Nanobody interface changes against a Gordonia cupin domain

The starting design was a nanobody modelled against a Cupin 2 conserved barrel domain-containing protein from Gordonia, which it contacted mainly through CDR2 and CDR3. All structures were generated by a model, and the effects on binding were predicted from them rather than measured. Residues are numbered sequentially along each chain, without an antibody numbering scheme.

Target sequence: MTARASNVAEWTEVGGLDAIEDGPRADRPLVKVEAREDGVTVVRIAFTGGQRMPDHQAAQPILIMGQHGRVEVNIAGTAVAVTPGRAVHIAANVRHELSAQDAASVTLLVLNSAEA

Starting nanobody: QVQLQESGGGLVQAGGSLRLSCAASGGNFERYSMGWFRQAPGKEREFVAASIGLINLMYYADSVRGRFTISRDNAKNTVYLEMNSLKPEDTAVYYCAAVKSDDLYALRAEDYDFWGQGTQVTVSS

The two are predicted to dock like this:
Amino acid sequence: MTARASNVAEWTEVGGLDAIEDGPRADRPLVKVEAREDGVTVVRIAFTGGQRMPDHQAAQPILIMGQHGRVEVNIAGTAVAVTPGRAVHIAANVRHELSAQDAASVTLLVLNSAEA
Amino acid sequence: QVQLQESGGGLVQAGGSLRLSCAASGGNFERYSMGWFRQAPGKEREFVAASIGLINLMYYADSVRGRFTISRDNAKNTVYLEMNSLKPEDTAVYYCAAVKSDDLYALRAEDYDFWGQGTQVTVSS
């Protein structure tokens, strides 16, 4: 098997990760894939006040990075505040939920490990 | 055009466990978000759990948090619901559902296009 396909991009710019407006609906947050790359999937999660992503987990390790405002991440009963400049790493299959009292956004990186 | 068939329902004592299966055919299974819903007599169909898209985000309703586990096996085109610590309140017909969508927040029945016929779960006290 060849190690790589022709035409695979070597780099990709991803913008708009802190955006909130036009994303969340009145009844649910925005949870949208913004890029799918080798080794990582980039997801924008955006909230209006009072919204949440209920209990969930990913099959791969993830990194949740603050982009705007404050998102509360509850991990196995422990609450972690994620704001700009802060992040939390969560191992595969570890359950968590996210909530926001006010408008907020985070970037979720789904990490594909070559050694998993 | 995906078709869905649930199995694994039955009668179980409170505190017991069951594993539901939903076999999918007629589509590219990997590209579908898969959900489990349930409907008790006289009630609206309610969300239970979902396995969303290629990144396989797994969501759970508050009422089943910590007790139920959704998983999927793309090689077998099957999604599972492992139900532990069952309560009489979990008694319902359980439905498997599927949708092909870029929206990774598919947690309501109206978000889903394809449905199985359901499997009965009865939890006795």
């Amino acid at each position: 098997m060849t190690a790589r396909a022709s035409n695979v991009a070597e780099w990709t710019e991803v913008g708009g990760l802190d955006a909130i407006e036009d994303g969340p609906r009145a009844d649910r947050p925005l949870v949208k894939v913004e890029a799918r790359e080798d080794g990582v999937t980039v997801v924008r999660i955006a909230f209006t006040g009072g919204q949440r992503m209920p209990d969930h987990q990913a099959a791969q390790p993830i990194l949740i990075m603050g982009q705007h405002g404050r998102v509360e991440v509850n991990i196995a009963g422990t609450a972690v505040a994620v704001t700009p400049g802060r992040a939390v790493h969560i191992a595969a299959n570890v359950r968590h939920e996210l909530s926001a009292q006010d408008a907020a956004s985070v970037t979720l990186l789904v990490l594909n490990s070559a050694e998993a | 055009q995906v078709q869905l068939q649930e199995s694994g329902g039955g009668l179980v004592q409170a505190g017991g466990s069951l594993r539901l299966s939903c076999a999918a055919s007629g589509g590219n299974f990997e590209r579908y978000s898969m959900g489990w819903f349930r409907q008790a007599p006289g009630k609206e169909r309610e969300f239970v759990a979902a396995s969303i898209g290629l990144i396989n985000l797994m969501y759970y309703a508050d009422s089943v948090r910590g007790r139920f586990t959704i998983s999927r096996d793309n090689a077998k085109n099957t999604v599972y619901l492992e139900m532990n610590s069952l309560k009489p309140e979990d008694t319902a017909v359980y439905y498997c559902a599927a949708v092909k969508s870029d929206d990774l927040y598919a947690l309501r029945a109206e978000d889903y296009d394809f449905w199985g016929q359901g499997t009965q779960v009865t939890v006795s006290s």

CDR2 lay along target residues P54 to A59, with a backbone hydrogen bond from binder M58 to target Q57, while framework R65 formed a salt bridge with target D55. CDR3 met target V31 and V33 and the charged loop bearing R25, D27 and R28. Each candidate was compared with the parent sequence, the best design up to that point.

The first candidate combined L57F and Y59F in CDR2, and predicted affinity rose. Binder L57 had touched only target A58, whereas F57 also reached M53, H56 and L108. Binder F59 kept the tyrosine's contacts with target P54 and H56 and added M53. The rings probably filled this largely nonpolar surface better, although their contributions were not separated. Both were carried forward.

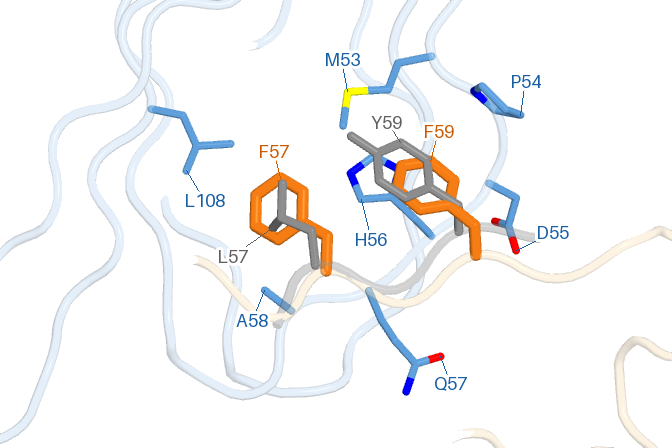
L57F and Y59F beside target M53, P54, H56, A58 and L108, with old side chains gray, new ones orange and target residues blue. Dashes in these pictures mark polar contacts in a single prediction; only those that persist from model to model count as bonds in the text.

I55V, Y105I and R108E together outperformed the parent sequence in silico and were retained. Binder position 55 shifted from target V110 to V43. Binder I105 gave up the tyrosine's hydrogen bonds and its contact with target P54, but gained M53. Binder R108 had paired with target D27 while lying near R25 and R28; E108 paired with R25 instead, though close to D27. An acid plausibly suited this arginine-rich loop, but no change was tested alone.

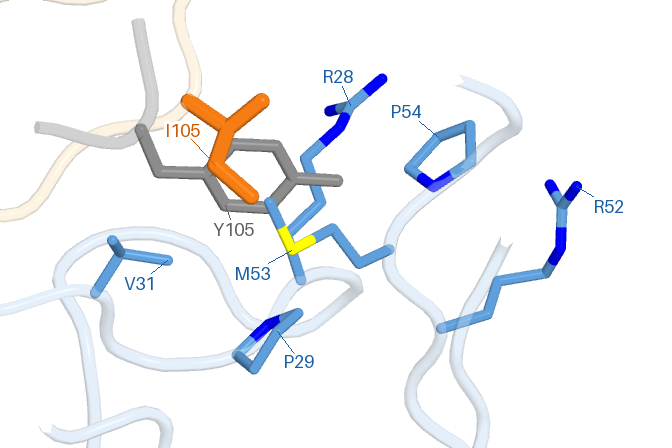
Y105I among target R28, P29, V31, R52, M53 and P54.

D102K, in CDR3, was predicted to be beneficial and joined the parent sequence. The aspartate had only grazed target V31 and K32, and the lysine only grazed P24. Neighbouring binder D103 gained a backbone hydrogen bond with target V31, so the benefit may have come indirectly, through the loop's placement.

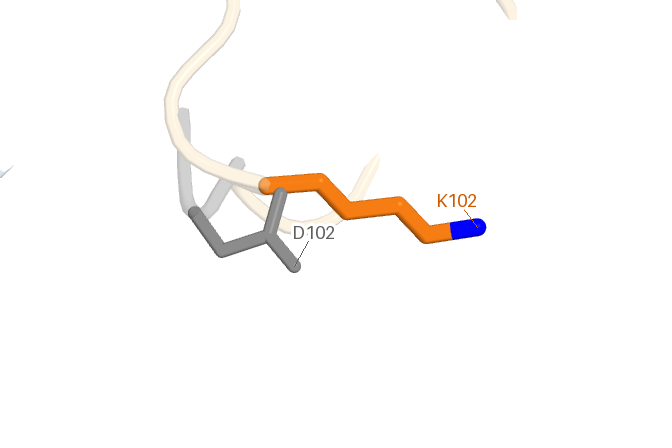
D102K, with no target residue close enough to be drawn.

L54M left predicted affinity about the same and was not adopted. Methionine rested against target V33 and R36 as leucine had, suggesting that either nonpolar chain could serve there.

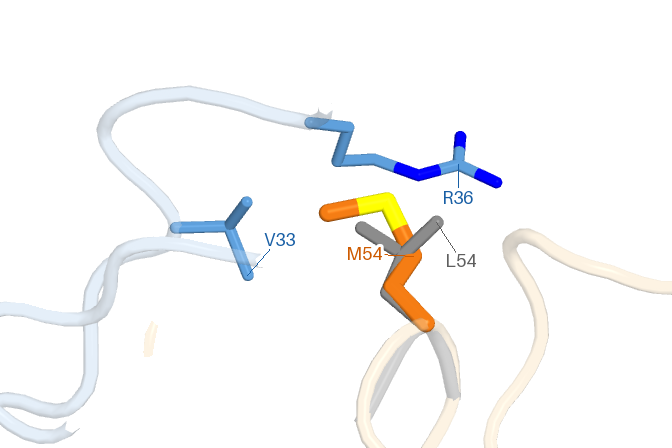
L54M beside target V33 and R36.

D103S was predicted to be neutral, and the parent sequence stood. Serine lost the contact with target K32 but kept L30 and the backbone bond to V31. The acidic group thus appeared dispensable.

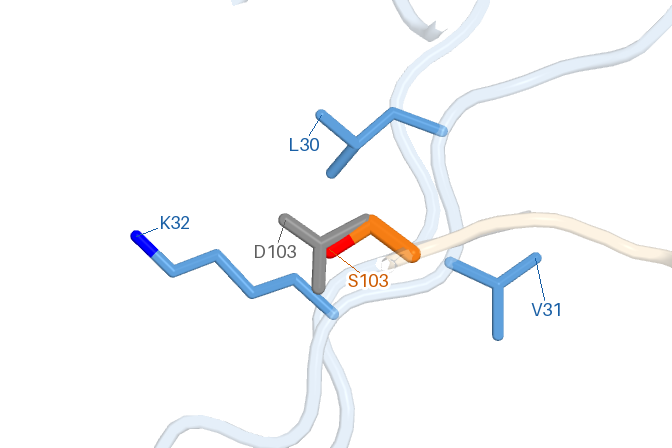
D103S beside target L30, V31 and K32.

With V55I, N56L and L104D, predicted affinity fell sharply, and the set was discarded. Binder I55 merely brushed target V110, on which valine had rested, while L56 formed a backbone bond to A59. Binder D104 made no steady contact where leucine had lain against target R25, despite its complementary charge. The salt bridges from binder E30 to target R36 and binder D111 to target R25 also disappeared, suggesting a wider disturbance.

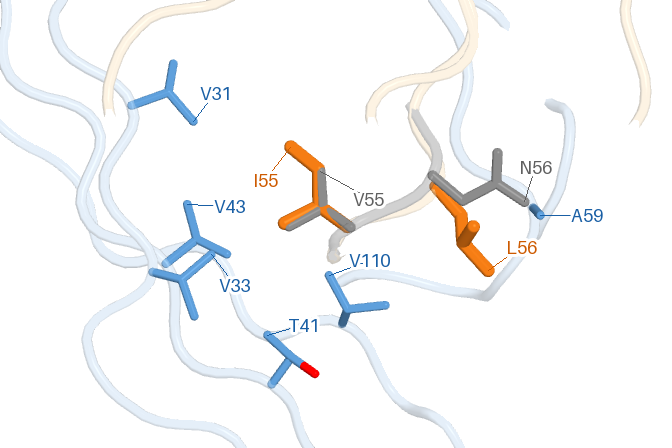
V55I and N56L near target V33, T41, V43, A59 and V110.

A candidate carrying L104F, L107N and D111Y underperformed by a large margin in silico. Binder F104 barely met target R25, N107 lost leucine's nonpolar contact with target P54, and Y111 replaced salt bridges to target R25 and R28 with no steady contact. The backbone bond from binder D103 to target V31 went too. CDR3 appeared to have loosened, and none of the changes was kept.

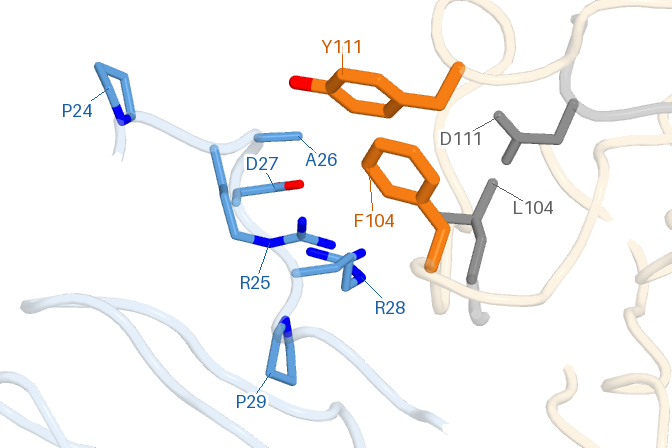
L104F and D111Y by the target loop from P24 to P29.

L54I was predicted to be deleterious and was dropped. Isoleucine still touched target R36 but no longer V33, and binder D103 lost its bond to target V31. Since methionine had been tolerated, branching next to the backbone was a likely cause.

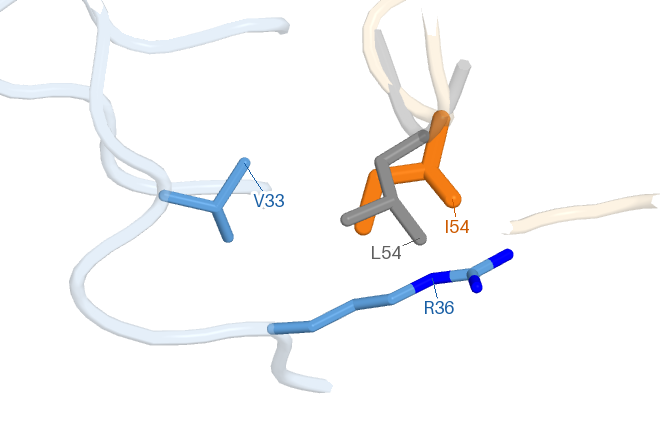
L54I beside target V33 and R36.

V55Q, N56W and I105W lowered predicted affinity greatly and were rejected. Binder Q55 exchanged target V110 for a backbone bond to A59, while W56 moved from A59 to V33, R36, T41 and V110. Binder W105 spread onto target P29 and P54. However, binder L54 lost target V33, and binder E30 lost its salt bridge to R36. The added bulk may have displaced useful contacts.

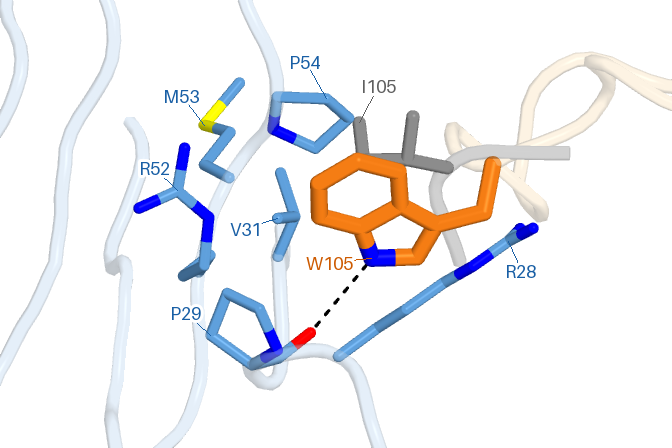
I105W among target R28, P29, V31, R52, M53 and P54.

E30D, D103G and D111M were jointly predicted to be neutral, leaving the parent sequence in place. Binder D30, in CDR1, preserved the salt bridge to target R36, and G103 kept the backbone bond to V31, which requires no side chain. Binder M111 lay against target R25 in place of salt bridges to R25 and R28, so those charge pairs seemed replaceable in this combination.

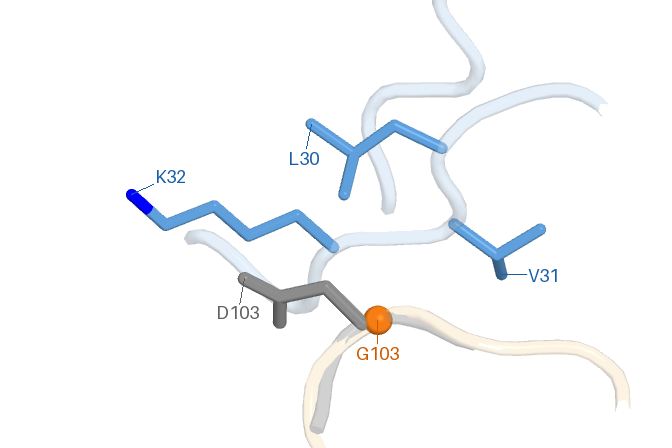
D103G beside target L30, V31 and K32.

The pair E30G and I105M underperformed in silico and was set aside. Glycine removed the salt bridge to target R36. Binder M105 added contacts with target R28, P29 and P54, but binder D103 lost L30, K32 and its bond to V31. Either set of losses could have outweighed the broader packing.

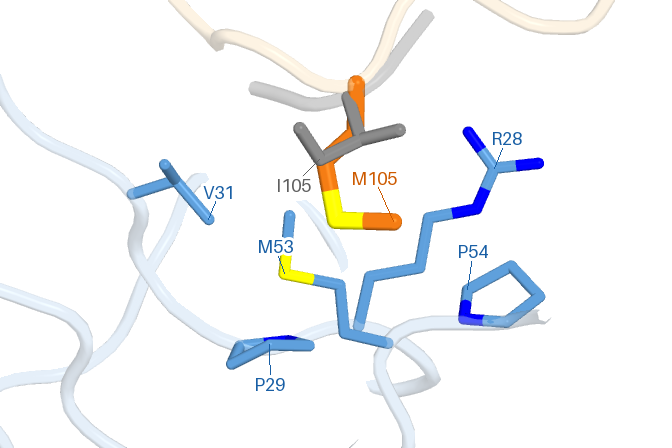
I105M among target R28, P29, V31, M53 and P54.

L107Y made little difference to predicted affinity and was not carried forward. Tyrosine kept leucine's contact with target P54 and added R28, and binder E110 gained a hydrogen bond with target R25. The contacts did not explain why these additions brought no gain.

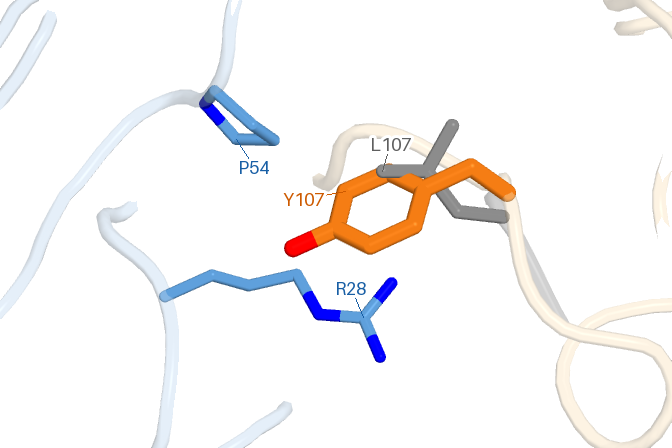
L107Y beside target R28 and P54.

Predicted affinity fell with E30Q, D103E and D111Y, which were not retained. Uncharged binder Q30 scarcely touched target R36, E103 reproduced the aspartate's contacts, and Y111 leaned on target R25 without the former salt bridges. Lost charge pairing was a plausible cause, particularly at position 30, since an uncharged residue at 111 had been tolerated earlier.

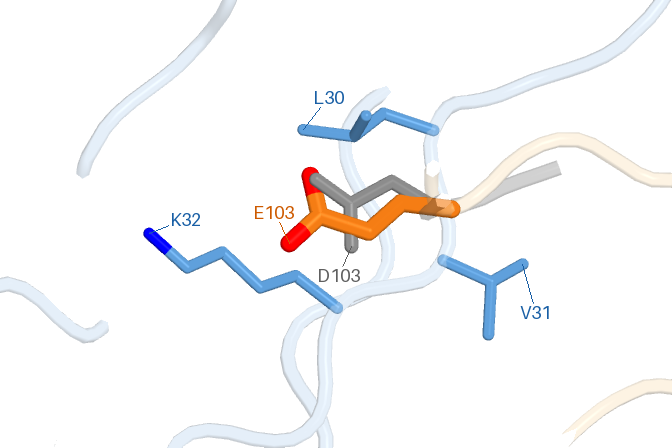
D103E beside target L30, V31 and K32.

F57V with D103W was predicted to be strongly deleterious and was discarded. Binder V57 retained only target H56, giving up M53, A58 and L108. Binder W103 still touched target L30 and K32 but lacked the backbone bond to V31. Both an underfilled patch and a crowded strand may have contributed.

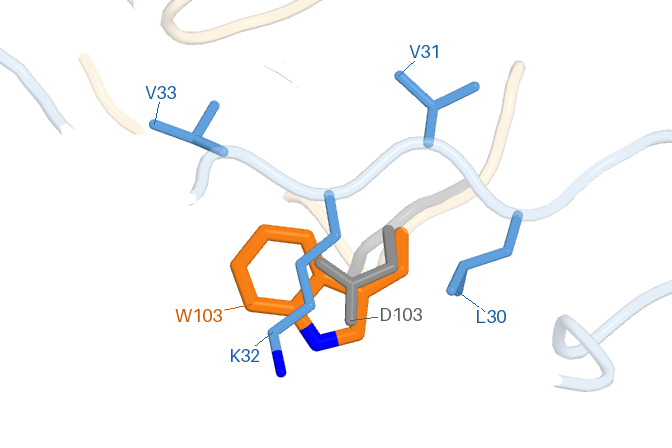
D103W beside target L30, V31, K32 and V33.

F57E alone caused a steep fall in predicted affinity, so phenylalanine stayed. Glutamate touched target H56 and A58 but lost M53 and L108. It probably both left nonpolar surface uncovered and placed a charge where it had no salt-bridge partner.

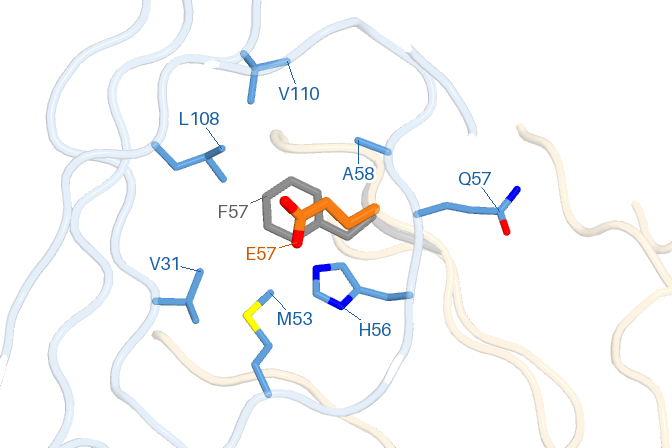
F57E near target M53, H56, A58, L108 and V110.

L104Y outperformed the parent sequence in silico and was adopted. Leucine had contacted only target R25, whereas tyrosine lay against P24, R25 and R28. An aromatic ring can pack against proline and arginine, and the hydroxyl may have suited this polar loop. Phenylalanine had made only glancing contact here, but its accompanying changes prevented a direct comparison.

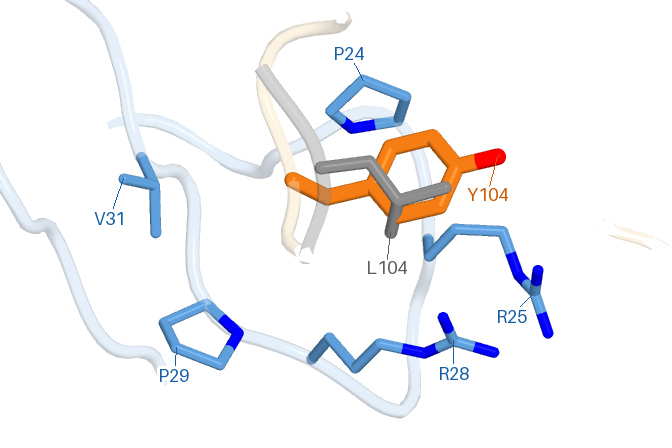
L104Y near target P24, R25, R28, P29 and V31.

This candidate was the best overall. It carried I55V, L57F, Y59F, D102K, L104Y, Y105I and R108E, had a confidently modelled interface, and far outperformed the starting design in silico.

Final nanobody: QVQLQESGGGLVQAGGSLRLSCAASGGNFERYSMGWFRQAPGKEREFVAASIGLVNFMFYADSVRGRFTISRDNAKNTVYLEMNSLKPEDTAVYYCAAVKSKDYIALEAEDYDFWGQGTQVTVSS

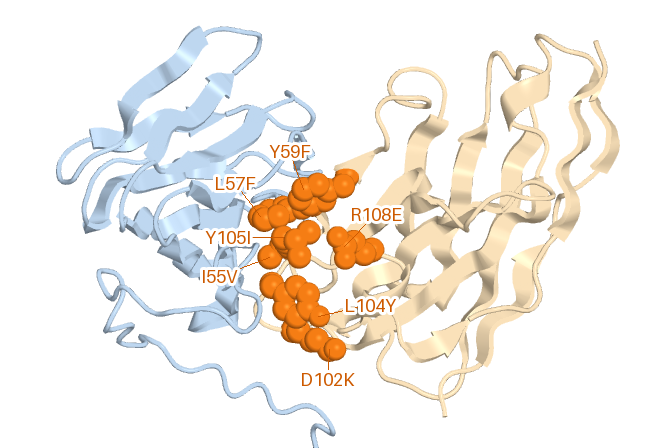
The final complex, with the target pale blue, the binder pale orange and side chains differing from the start as orange spheres.

For this target, the predictions most clearly favored a large nonpolar ring at binder position 57, covering target M53, H56, A58 and L108, with F59 alongside. They also favored leucine or methionine at binder 54 against target V33, an acid at binder 30 facing target R36, and tyrosine at binder 104 on the target's arginine-rich loop. Binder K102 appeared to help indirectly, while V55, I105 and E108 were supported only as a group. Backbone bonds from binder 58 to target Q57 and from binder 103 to target V31 anchored the model, and position 103 tolerated small side chains. The predictions argued against glutamate at 57 and isoleucine at 54 and, on weaker evidence from combined changes, against valine at 57, tyrosine at 111 and tryptophan at 56, 103 or 105.